Antibody mutations against a Sporomusa CAP domain-containing protein

The site on this CAP domain-containing protein from Sporomusa poses a mixed chemical problem. Its loops and neighboring helices and strands present aromatic rings, small polar side chains and exposed backbone, so an antibody Fv must cover nonpolar surface while satisfying nearby hydrogen-bonding groups.

Target sequence: MNKDRADNGLTALKSNVQLTKLAEDYAQDMIKRGYFSHYNPEGLSPFQRMNNAGITYKTAGENLAINTSVAAAEKAFMNSSGHRANILNSTYTDVGVGVVRSPGGSVYVVQEFISK

Starting Fv: VH: EVQLQESGPSLVKPSQTLSLTCSVTGDSIAREVSSWIRKFPGNKLEYMGYISFSGGTYYHPSLKSRISITRDTSKNQHYLQLSSVTTEDTATYYCANLILGYWGEGTLVTVSA VL: DIVLTQSPATLSVTPGDSVSLSCRASQSEFLEIHWYQQKSHESPRLLIKYTDELVSGIPSRFSGSGSGTDFTLSINSVETEDFGMYFCQQNSYLPYTFGGGTKLEIK

Predicted structure:
Amino acid sequence: MNKDRADNGLTALKSNVQLTKLAEDYAQDMIKRGYFSHYNPEGLSPFQRMNNAGITYKTAGENLAINTSVAAAEKAFMNSSGHRANILNSTYTDVGVGVVRSPGGSVYVVQEFISK
Amino acid sequence: EVQLQESGPSLVKPSQTLSLTCSVTGDSIAREVSSWIRKFPGNKLEYMGYISFSGGTYYHPSLKSRISITRDTSKNQHYLQLSSVTTEDTATYYCANLILGYWGEGTLVTVSA
Amino acid sequence: DIVLTQSPATLSVTPGDSVSLSCRASQSEFLEIHWYQQKSHESPRLLIKYTDELVSGIPSRFSGSGSGTDFTLSINSVETEDFGMYFCQQNSYLPYTFGGGTKLEIK
């Protein structure tokens, strides 16, 4: 992630403990309850989940993937214009990354972005 | 290589339960979320629901009272049951993995007296 | 539910023409659009994922674009094997939904 930002002339995103926990919890919930969506079964958006966790921000974004490895997920994100735009957004300052391996052997990857 | 194959009866009488099997081969991603979709006469597609590898399910609200999706991970199969069918349930039924964009061949199920 | 509205319903063209197929979504947040082709008696074939990412093995005459609620599948110089149904699909929101389809047919 931060290598791709450096290659594009952007400052590194700061690893954020609250966002990382949010991302890991969401990846675990998607595995446990068997869904893959930006909205959980209760209909909560990434913004509402951040608000419920007490995270303050000016802007926010989220990337989701299921892949065989983290490296494969990062490559797929960079090949998608919407996901790539989040990674390369110059206004974001902080990121949290959740990586959870499912019992089926795949990895679920969640990236949570904010600007402060 | 990911392959999905539907199997089951092609004719079901009204009020009976439609039962289909999907057999899946391939990558672990192919089994993470297993979906059922149907295509009605007139080419309209309806997402029916899924089952995950962990056993979690989602059912379209319009079908929730009649649908059951189950799985057998040891056989790499998942199963659709749709109860109390009517002629409006006549459709081609597909199993699919929408994360990878792979669909089975589809099986036409006709509901007729 | 996210409604995907495709237009036109039918598009009649001569091989060699270039065409654009429209998909409009009822919401824009976190929306990712995928495009499928389905020929008679075949299963759907994924062409474009995540709005504009061409799937490996799909001819480069296919391309996707769009943002917000408006998305387009473009085919440069239609070939005879391209005739069939095209539909857009989203899996960002449950229930996952499909567009009503556009039939691409020979003039």

All structures and binding outcomes here are computational predictions, with none measured. Numbering runs sequentially along each chain. Each variant is built on and compared with the template, the best design so far, which changes only where stated.

The first variant combines heavy Glu32 to Leu with heavy Ser52 to Arg. Glu32 hydrogen-bonds to target Ser102, Ser106 and Tyr108, while Ser52 rests against target Gly34. The pair is predicted to be highly damaging, and no reliable binding mode emerges. Leucine cannot make those bonds, and arginine may crowd the glycine.

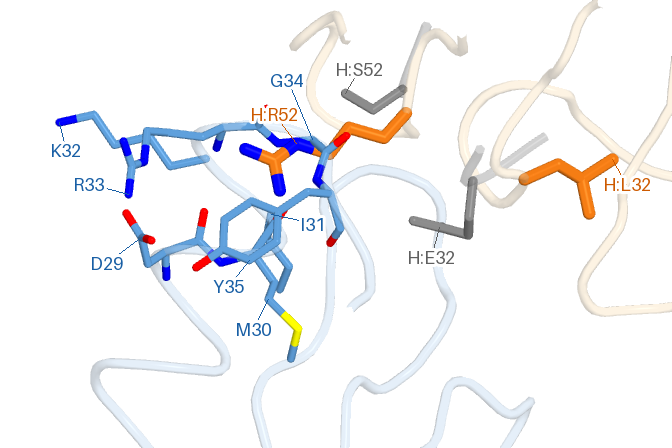
Heavy Glu32 to Leu and Ser52 to Arg overlaid on the template pose near target Ile31 to Tyr35, with old side chains gray, new ones orange and target residues blue. The close-ups each come from a single predicted structure, whose polar contacts are dashed; the text counts only contacts that most of the models share.

Heavy Ile99 to Arg comes with light Phe30 to Asn. The isoleucine lies against target Phe36 and Ile66, the phenylalanine against target His38, Tyr39, Pro46 and Phe47. A large predicted loss follows, with the Fv's placement uncertain. Both nonpolar patches probably resist polar replacements.

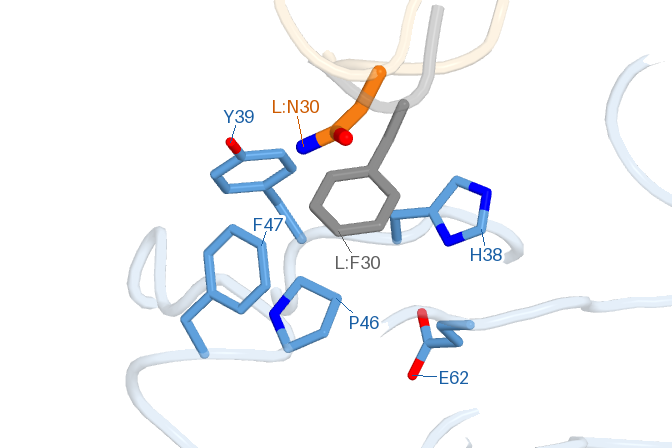
Light Phe30 to Asn overlaid on the template pose, by target His38, Tyr39, Pro46 and Phe47.

Heavy Glu32 to Gln alters the partner of those three target hydroxyls, while light Leu94 to Gln replaces a residue grazing target Tyr35. This variant is far inferior by the score and has no dependable pose. A neutral amide may accept hydrogen bonds less well than a carboxylate, though Leu94 could also matter.

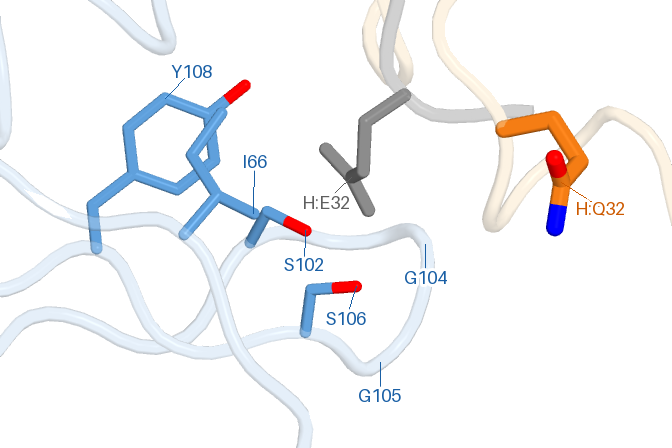
Heavy Glu32 to Gln overlaid on the template pose, by target Ser102, Ser106 and Tyr108.

The same positions, with the same contacts, next take heavy Glu32 to Arg and light Leu94 to Thr. Affinity is expected to drop sharply, and the docking is unresolved. Arginine, a long hydrogen-bond donor, plausibly fits badly where an acceptor sat.

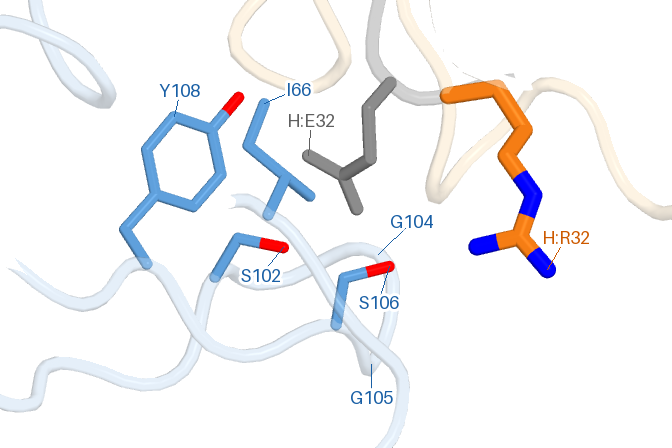
Heavy Glu32 to Arg overlaid on the template pose, by target Ser102, Ser106 and Tyr108.

Light Asp52 to Arg and light Tyr96 to Lys replace residues that hydrogen-bond to target Ser81 and the target Phe36 backbone, respectively. Together they are predicted to impair binding. No trustworthy pose results, perhaps because flexible cations cannot reproduce the geometry of those bonds.

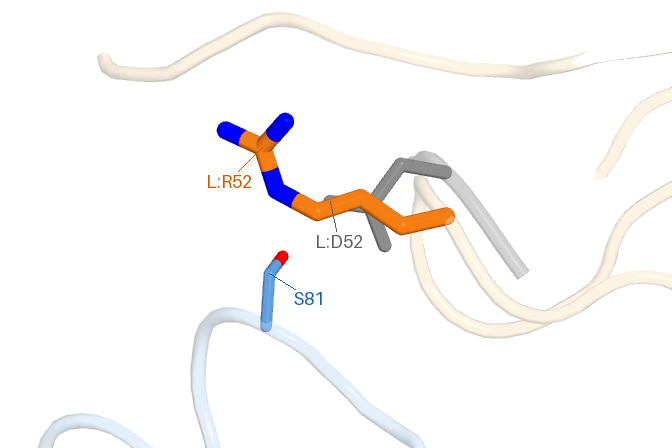
Light Asp52 to Arg beside target Ser81.

Heavy Ile99 to Val trims the side chain touching target Phe36 and Ile66, and light Tyr96 to Asn shortens the one reaching the target Phe36 backbone. The predicted loss is large, and the complex is poorly defined. Asparagine is probably too short to make the tyrosine's bond.

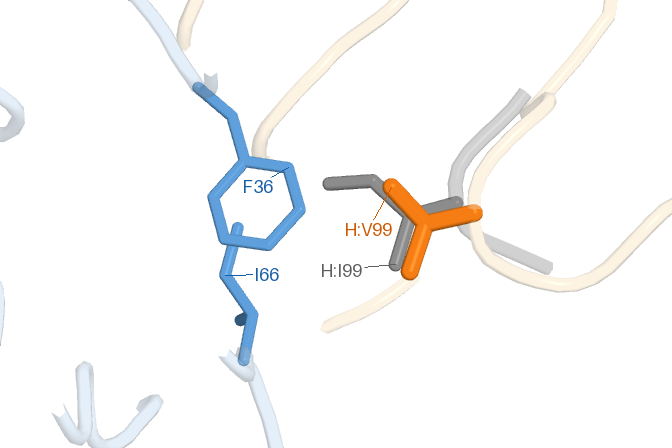
Heavy Ile99 to Val beside target Phe36 and Ile66.

Heavy Val33 to Thr accompanies light Tyr93 to Lys. The valine only brushes target Tyr108, and the tyrosine leans on target Tyr39. This pair is predicted to be strongly advantageous and becomes the template. Lys93 still lies against Tyr39, while Thr33 has no consistent partner. Heavy Ser28 adds contacts with target Gly105 and Ser106, heavy Glu32 packs against target Tyr108, and light Ser92 loses a backbone bond to target Ser37. Lysine may suit the aromatic ring, or the heavy loop may settle better, but neither mutation is isolated.

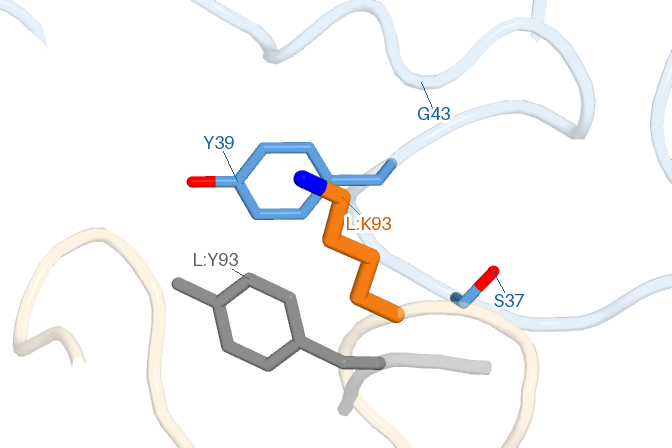
Light Tyr93 to Lys near target Ser37, Tyr39 and Gly43.

Heavy Tyr50 to Phe is paired with light Ser92 to Arg. In the template, Tyr50 bonds to the backbone of target Arg33, Gly34 and Tyr35, and Ser92 pairs backbone to backbone with target His38 and Tyr39. Binding is predicted to be severely impaired, with no credible pose. The missing hydroxyl, the bulky arginine or both could be responsible.

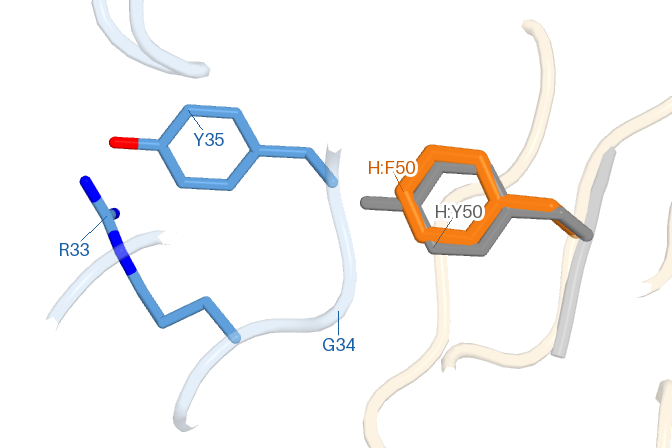
Heavy Tyr50 to Phe overlaid on the template pose, by target Arg33, Gly34 and Tyr35.

Light Ser92 to Lys, alone, changes the residue paired with target His38 and Tyr39. It is far inferior by the score and cannot be placed reliably. Since lysine has the same backbone groups, the likely problem is fitting a long, charged side chain where the chains approach closely.

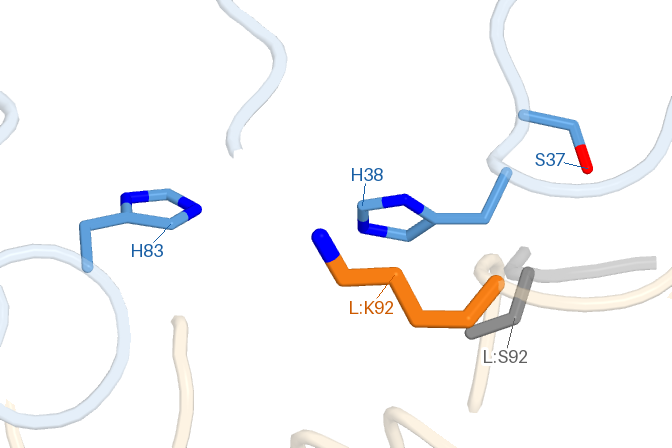
Light Ser92 to Lys near target Ser37, His38 and His83.

Light Ser92 to Tyr revisits that backbone pairing, along with light Phe30 to Ser, which removes the ring against target His38, Pro46 and Phe47. The combination is expected to reduce affinity greatly, and its pose is uncertain. Bulk at 92 may again obstruct, while serine would leave the nonpolar patch uncovered.

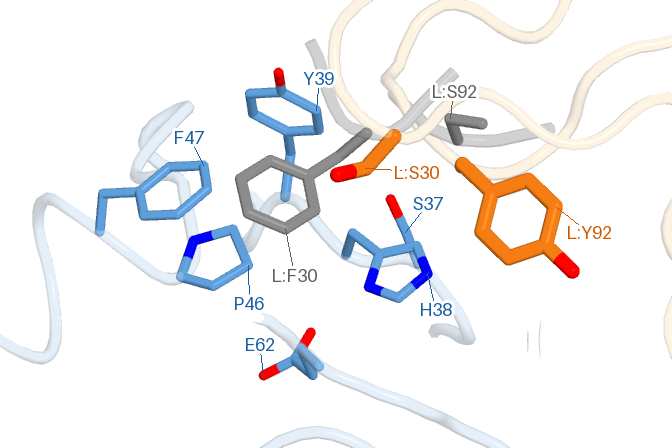
Light Ser92 to Tyr and Phe30 to Ser near target Ser37, His38, Tyr39, Pro46 and Phe47.

Heavy Ser28 to Asp comes with light Tyr96 to Ser. Ser28 touches target Gly105 and bonds to target Ser106, while Tyr96 bonds to the target Phe36 backbone. The result is a large predicted loss without a settled pose. Serine probably falls short of Phe36, and aspartate may be awkward against the target loop.

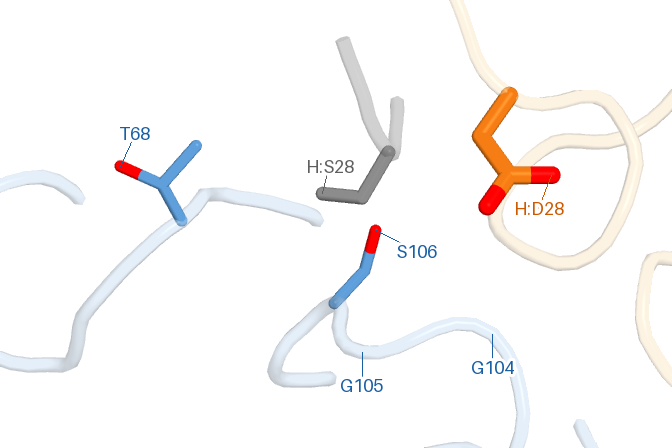
Heavy Ser28 to Asp overlaid on the template pose, by target Gly104, Gly105 and Ser106.

Heavy Glu32 to Leu is now combined with heavy Ile99 to Val. Glu32 bonds to target Ser102, Ser106 and Tyr108, and Ile99 contacts target Ile66. The variant is predicted to be very damaging. Val99 reaches target Phe36 and Ile66, but Leu32 has no stable contact, and heavy Ser28 lets go of target Gly105 and Ser106. Loss of that polar network is the likelier cause, despite new heavy-chain contacts with target Ile31, Lys32 and Gly104.

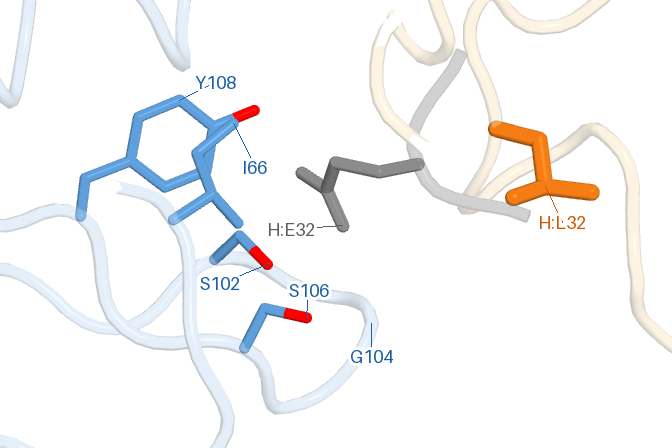
Heavy Glu32 to Leu near target Ser102, Ser106 and Tyr108.

Heavy Ser54 to Tyr replaces a residue bonded to the target Ile31 backbone, and light Phe30 to Met replaces the ring against target His38, Pro46 and Phe47. This variant is inferior by the score. Met30 keeps those contacts and adds target Tyr39, while Tyr54 lies against target Lys32 and Pro103. However, Ser54's bond is gone, as are those from heavy Tyr50 to target Gly34 and Tyr35 and from light Gln27 to target Tyr39. The added packing apparently does not compensate.

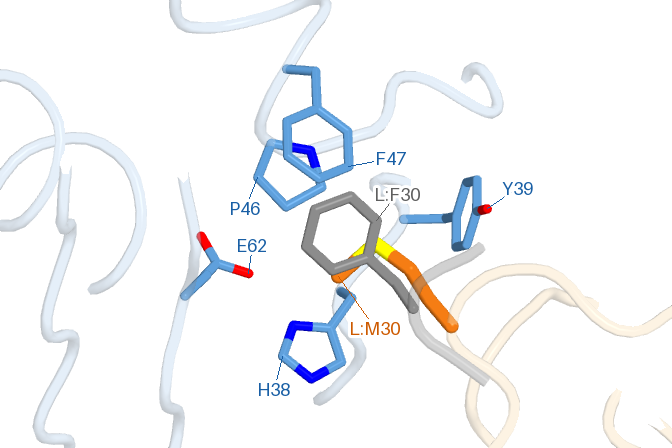
Light Phe30 to Met near target His38, Tyr39, Pro46 and Phe47.

Heavy Phe53 to Gly removes a ring resting on target Pro103 and Gly104, while heavy Ser54 to Arg changes the partner of the target Ile31 backbone. The pair is expected to reduce affinity. Gly53 makes no lasting contact, Arg54 packs against target Lys32, and heavy Ser28 loses its contacts. Lost ring packing and neighboring positive charges may both contribute.

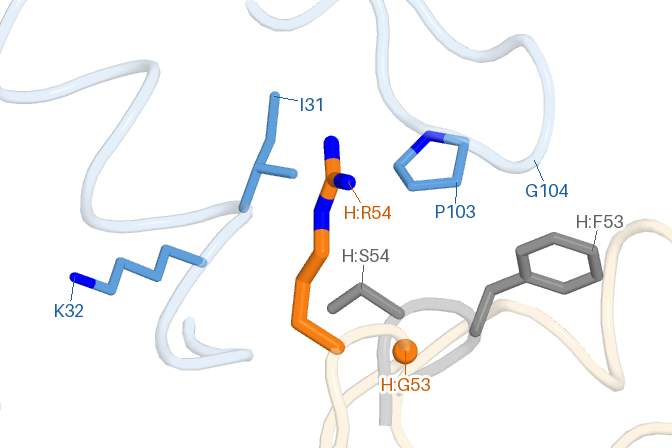
Heavy Phe53 to Gly and Ser54 to Arg near target Ile31, Lys32, Pro103 and Gly104.

Light Glu53 to Asp shortens an acid that touches and hydrogen-bonds to target Ser80. It is predicted to improve binding and joins the template. Asp53 only skims target Ala76, Asn79 and Ser80, and heavy Tyr50 loses its bond to target Gly34, so the contacts do not explain the gain.

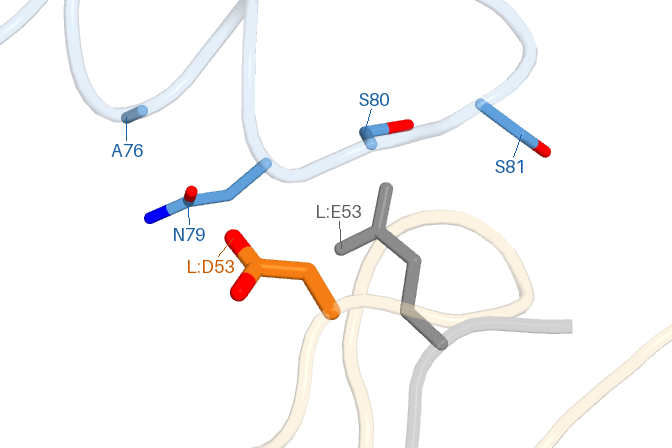
Light Glu53 to Asp near target Ala76, Asn79, Ser80 and Ser81.

Heavy Tyr58 to Phe and heavy Gly101 to Asp change residues with no regular target contact. The variant is superior by the score, and both mutations are kept. Neither new residue engages the target steadily. Heavy Leu98 gains packing against target Tyr35 and Phe36, while heavy Glu32 loses its bonds to target Ser102 and Ser106, and heavy Ile99 leaves target Ile66. The effect is probably indirect, perhaps through reshaping of CDR-H3.

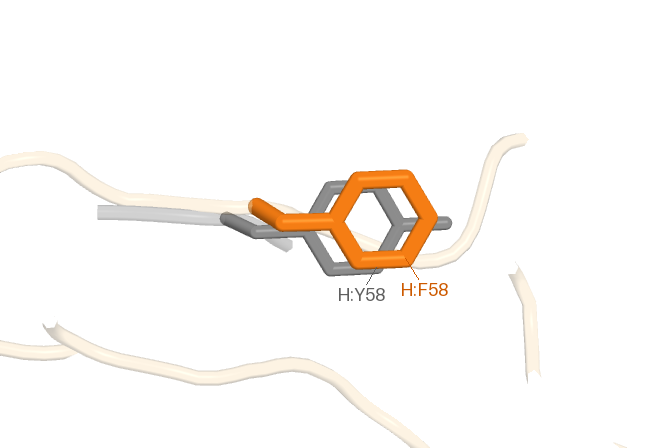
Heavy Tyr58 to Phe, with no target residue close enough to draw.

This is the best design overall, far superior to the start by the score and with a confidently predicted interface. It carries heavy Thr33, Phe58 and Asp101, and light Asp53 and Lys93.

Final Fv: VH: EVQLQESGPSLVKPSQTLSLTCSVTGDSIARETSSWIRKFPGNKLEYMGYISFSGGTFYHPSLKSRISITRDTSKNQHYLQLSSVTTEDTATYYCANLILDYWGEGTLVTVSA VL: DIVLTQSPATLSVTPGDSVSLSCRASQSEFLEIHWYQQKSHESPRLLIKYTDDLVSGIPSRFSGSGSGTDFTLSINSVETEDFGMYFCQQNSKLPYTFGGGTKLEIK

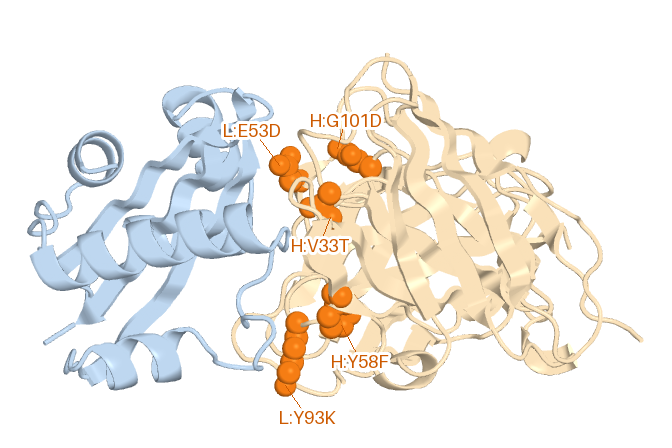
The final complex, with target pale blue, binder pale orange and mutated side chains as orange spheres.

The predictions favor a binder that follows the target backbone from Lys32 to Tyr39. Tyrosines at heavy 50 and light 96 and hydroxyl side chains at heavy 33 and 54 supply hydrogen bonds, while a small serine at light 92 lets the backbones pair. Nonpolar support comes from light Phe30 against target His38, Pro46 and Phe47, heavy Phe53 against target Ile31 and Pro103, and heavy Leu98 against target Tyr35 and Phe36. Light Lys93 covers target Tyr39. Among the acids, light Glu32 bonds to target His38 and His83, light Asp52 bonds to target Ser81, and the shorter aspartate is preferred at light 53.

The predictions disfavor bulk at light 92 or heavy 54, polar replacements for light Phe30, and losing light Tyr96. Every variant replacing heavy Glu32 also fares badly, although its starting bonds are absent from the final interface. Except for light 53 and 92, these preferences rest on paired mutations or modelled contacts and are correspondingly less certain.